# Fitting a minibinder to a helix-and-hairpin site on ArsR

This site on ArsR, a bacterial arsenic resistance transcriptional regulator, poses a problem of mixed chemistry. Its helices present nonpolar side chains interspersed with hydroxyls, while a neighboring hairpin places a flexible, charged arginine beside an aromatic ring. A 93-residue minibinder has to meet both surfaces at once. All structures and effects on binding here are computed, not measured.

Target sequence: MKKQEAVSMFDALASELRLDIVKLLVRFGEDGLVAGEIGSQLNIPPTNLSFHLKALAHSGLIYAEQEGRFQRYRANTSALMGLVDYLMEECCAQQTKLKTNACEPSRQKL

Starting binder: LRLLERFLRRFSPRDRRRIRRRFRRREGRRLLRSPRFRRYLDRNEDEFLRIAEDVLETFFNPDDLDDLDDEEIEEIVRIFEETLEYFRRLARQ

At the start, binder helix 4 sets F59 against target A35, G36, P46 and L49. The following loop runs along target Q66, R69 and F70, and binder helix 5 reaches from that hairpin to target P45, P46 and T47. Every swap is made in the binder and judged against the baseline, the best design so far.

## Round 1: F60→V

Scoring F60→V suggests much poorer binding to the target. In the binder loop, phenylalanine rests against target R69 and F70 and makes a backbone hydrogen bond to Q71. Valine keeps only the F70 contact, probably because it is too short to span both side chains. The baseline stands.

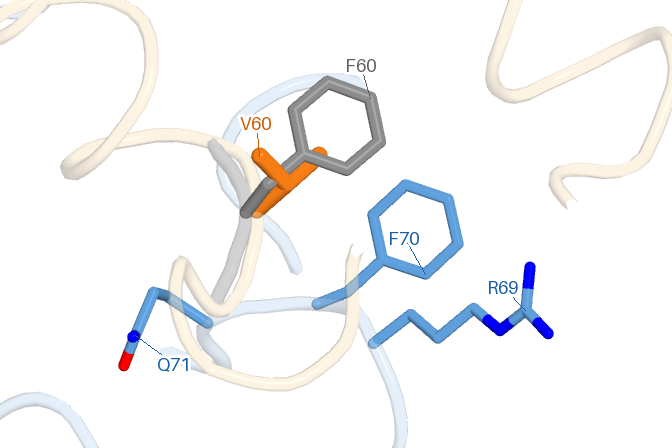
F60→V beside target R69, F70 and Q71, with the old side chain gray, the new one orange and target residues blue. Dashes in these pictures mark polar contacts in a single prediction; the description keeps to bonds found in a majority of the models.

## Round 2: F60→L + D66→E

The F60→L + D66→E variant is predicted to lose substantial affinity and is dropped. Leucine, like valine, touches only target F70, while binder loop position 66 retains its backbone hydrogen bond to target R69. The missing ring is the likelier cause, although the swaps are not separated.

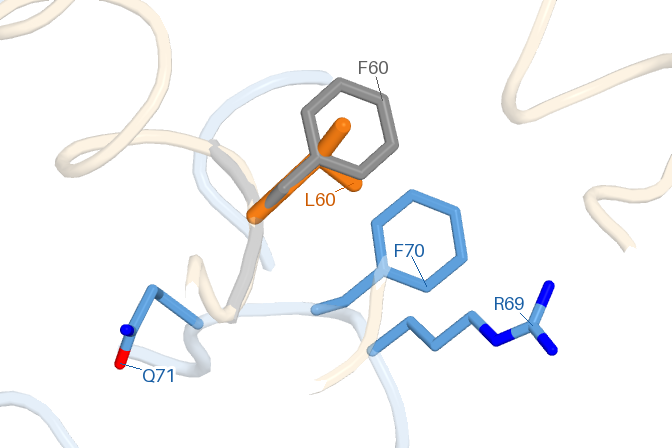
F60→L with target R69, F70 and Q71.

## Round 3: E72→K

Variant E72→K is annotated in the prediction as strongly affinity-lowering. Lysine on binder helix 5 still lies against target R69 and F70, but the salt bridge to R69 disappears. Replacing attraction with a like charge plausibly explains the penalty. E72 stays.

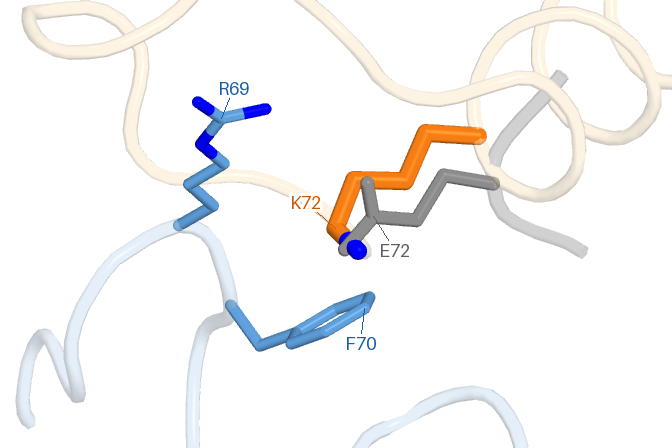
E72→K with target R69 and F70.

## Round 4: L65→I

Scoring L65→I suggests poorer predicted binding, so leucine remains. Neither residue at this binder loop position holds a lasting contact with the target, and the contacts leave the loss unexplained.

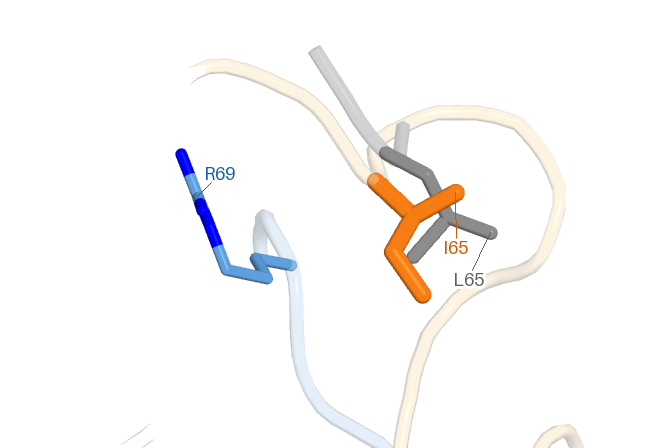
L65→I with target R69.

## Round 5: I79→V

The I79→V variant is expected to lose affinity. Isoleucine on binder helix 5 just grazes target P46, whereas valine, one carbon smaller, makes no consistent contact. Even this marginal nonpolar reach may be useful, and I79 is retained.

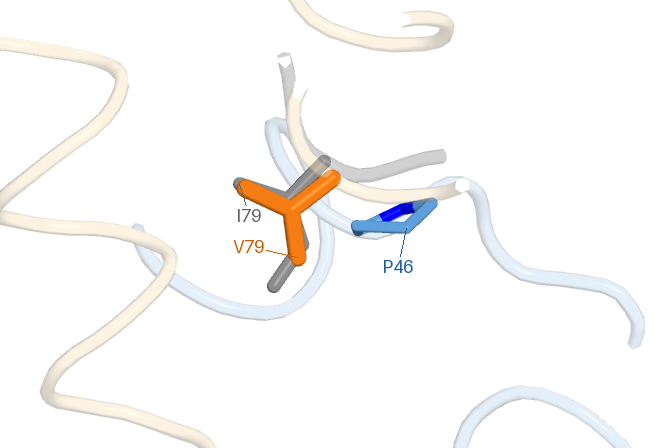
I79→V with target P46.

## Round 6: D67→R + L68→Y

The calculation marks D67→R + L68→Y as affinity-lowering. In the binder loop, position 67 goes from brushing target R69 to making a backbone hydrogen bond with it, while position 68 loosens its contact with the same arginine. A less acidic loop may suit R69 poorly, or tyrosine may be awkward to accommodate. Neither swap is isolated, and neither is kept.

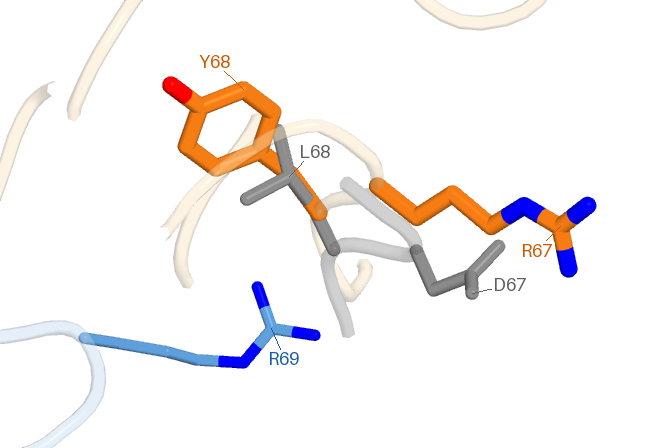
D67→R + L68→Y with target R69.

## Round 7: D64→N

Scoring D64→N suggests essentially unchanged binding in the model. The neutral amide in the binder loop stays against target R69, adds contact with G68, and forms backbone-mediated hydrogen bonds with both. Binder E57 also gains a backbone hydrogen bond to target Q71. These additions may only offset the lost negative charge, and the baseline keeps D64.

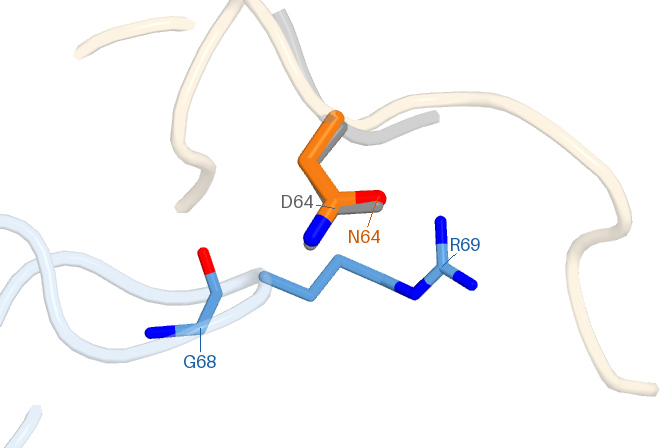
D64→N with target G68 and R69.

## Round 8: F59→Y

The F59→Y variant is predicted to gain affinity and becomes the baseline. At the end of binder helix 4, either ring nestles against target A35, G36, P46 and L49, and the main chain hydrogen bonds to that of target Q71. Tyrosine adds a hydroxyl, but no new contact accounts for the gain.

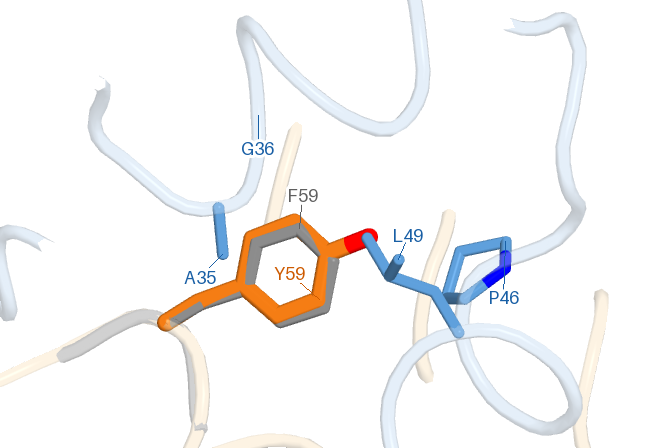
F59→Y with target A35, G36, P46 and L49.

## Round 9: Y59→W

Variant Y59→W is computed to be affinity-lowering. Tryptophan keeps all of tyrosine's partners. Elsewhere, binder T58 gains packing against target Y73, while binder Y86 loses target F51. The larger ring may shift how the binder sits, so Y59 carries forward.

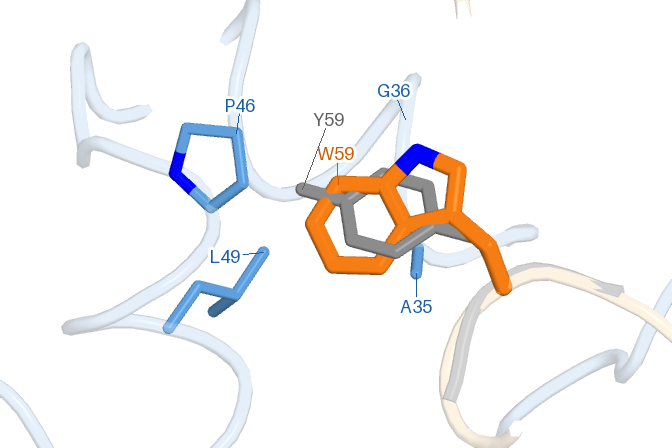
Y59→W with target A35, G36, P46 and L49.

## Round 10: V55→T + F60→Y

Scoring V55→T + F60→Y suggests better predicted binding, and both swaps enter the baseline. Threonine on binder helix 4 retains target P46 and S50 but gives up T47. Tyrosine in the loop still covers target R69 and F70 without the backbone hydrogen bond to Q71, which implies that the ring matters more than that bond.

Binder T58 now meets the side of target Y73, binder I79 settles against target P46, and binder T83 hydrogen bonds to target T47. This round alone cannot divide the credit.

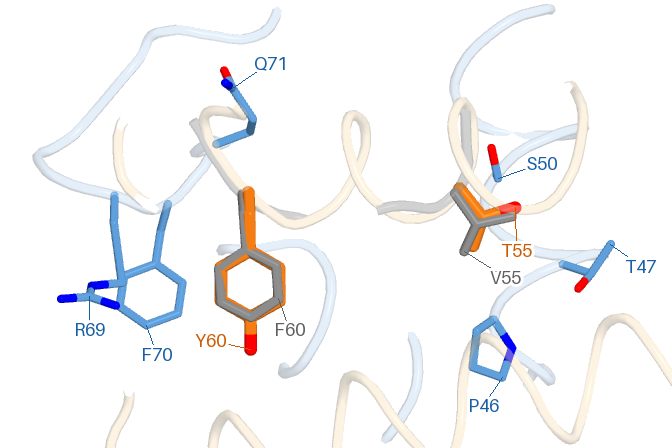
V55→T + F60→Y with target P46, T47, S50, R69, F70 and Q71.

## Round 11: D54→N + L68→I

The D54→N + L68→I variant is expected to keep roughly the baseline's affinity and is not adopted. On binder helix 4, asparagine trades a salt bridge with target K54 for glancing contact with S50 and K54. Isoleucine in the loop only skims target R69, against which binder E72 also stops packing. Binder T83 touches target T47 instead of hydrogen bonding to it. The K54 salt bridge appears dispensable in this combination.

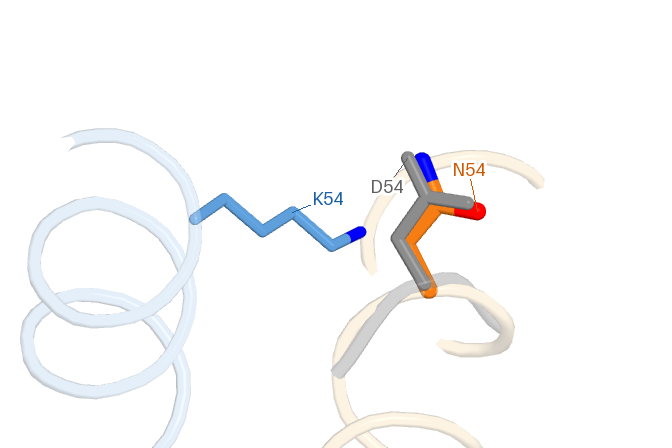
D54→N with target K54.

## Round 12: E82→S

The prediction annotates E82→S as affinity-enhancing, and it joins the baseline. Glutamate on binder helix 5 lies against target P45 and P46. Serine keeps P46 and hydrogen bonds to both the backbone and side chain of target T47. A short hydroxyl probably suits the start of this target helix better than a long, charged side chain. The gain comes despite binder L68 losing target R69 and binder R78 losing target P46.

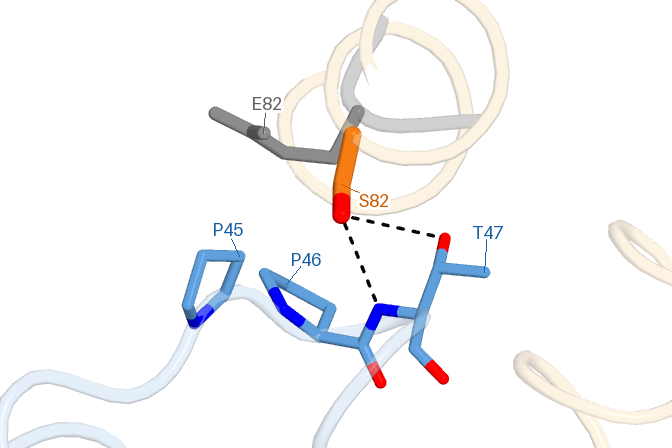
E82→S with target P45, P46 and T47.

## Round 13: Y59→F + N61→Q

Scoring Y59→F + N61→Q suggests little change in modelled binding, and the baseline holds. Phenylalanine keeps tyrosine's contacts. In the loop, glutamine reproduces asparagine's packing and hydrogen bonds with target Q66 and R69, although binder D64 loses a salt bridge to R69. Given round 8, either glutamine compensates for the missing hydroxyl or the hydroxyl may matter less in this background.

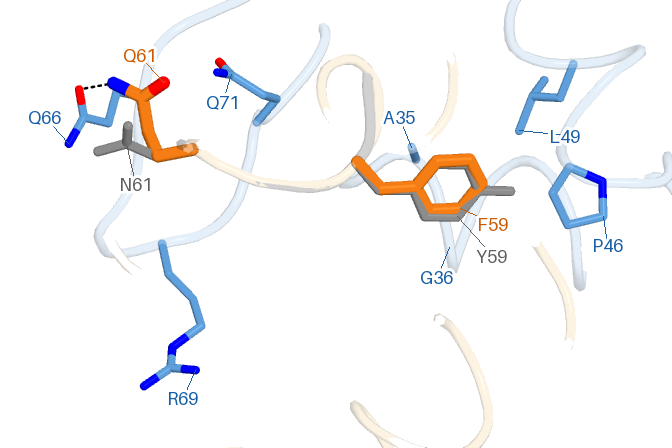
Y59→F + N61→Q with target A35, G36, P46, L49, Q66, R69 and Q71.

## Round 14: Y40→F

The Y40→F variant is predicted to keep about the same affinity. This position on binder helix 4 has no persistent target contact with either ring, consistent with the hydroxyl making little difference. Y40 remains.

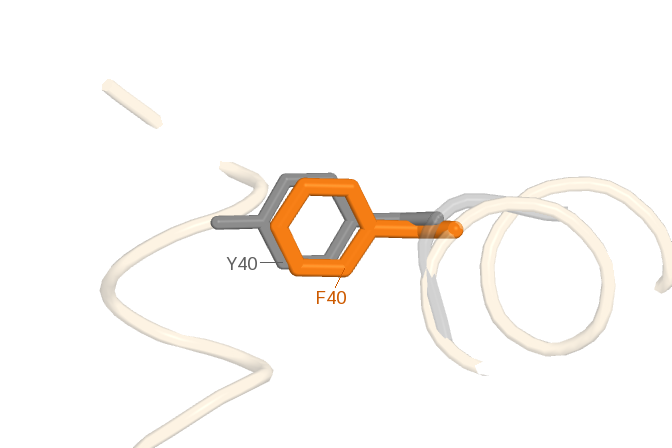
Y40→F, with no target residue near enough to be drawn.

## Round 15: E72→D + R89→L

Variant E72→D + R89→L is modelled as roughly affinity-preserving and is not carried forward. On binder helix 5, the shorter aspartate loses target F70 but keeps the salt bridge to R69, while leucine gives up a faint contact with target N48.

Nearby, binder D69 gains a salt bridge to target R69 as binder D64 loses its own, and binder D66 loses its backbone hydrogen bond there. Binder Y60 gains one to target Q71. Alongside round 3, this suggests that charge matters more than length at position 72.

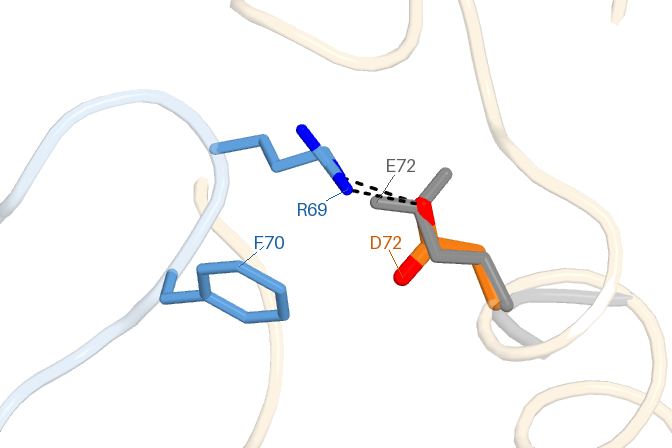
E72→D with target R69 and F70.

## Round 16: T55→V

Scoring T55→V suggests about the same predicted binding, so T55 stays. Valine on binder helix 4 touches target T47 again, as well as P46 and S50, while binder Y59 loses target L49. This reversal points to F60→Y as the likelier source of the gain in round 10, though the baseline has since acquired S82.

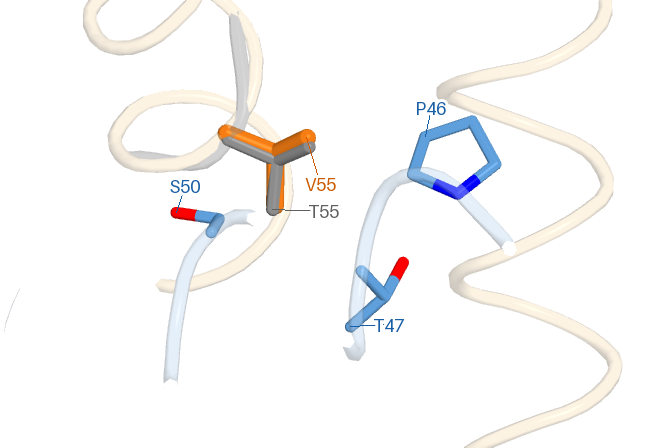
T55→V with target P46, T47 and S50.

## The resulting design

The best design is the baseline from round 12, carrying V55→T + F59→Y + F60→Y + E82→S. It is predicted to bind far better than the start, and its interface is modelled with confidence.

Final binder: LRLLERFLRRFSPRDRRRIRRRFRRREGRRLLRSPRFRRYLDRNEDEFLRIAEDTLETYYNPDDLDDLDDEEIEEIVRIFESTLEYFRRLARQ

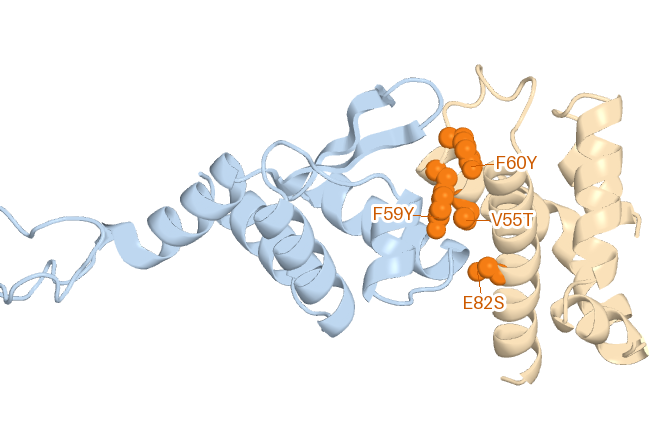
The whole final complex, with the target pale blue, the binder pale orange and side chains that differ from the start as orange spheres.

## What ArsR wants from a binder

The predictions favor adjacent aromatic residues at binder positions 59 and 60. The first covers target A35, G36, P46 and L49, and the second spans target R69 and F70. Tyrosine serves well at both, though its advantage at 59 may depend on context. They also favor an acid at binder 72 to pair with target R69, isoleucine at 79 against target P46, and a small hydroxyl at 82 to hydrogen bond with target T47.

Binder T58, N61 and T83 supply further hydrogen bonds, to target S50, Q66 and T47 respectively, but their individual importance is untested. Binder position 55 accepts threonine or valine.

The predictions disfavor tryptophan at binder 59, a smaller aliphatic side chain at 60, a positive charge at 72, and even the conservative swaps L65→I and I79→V.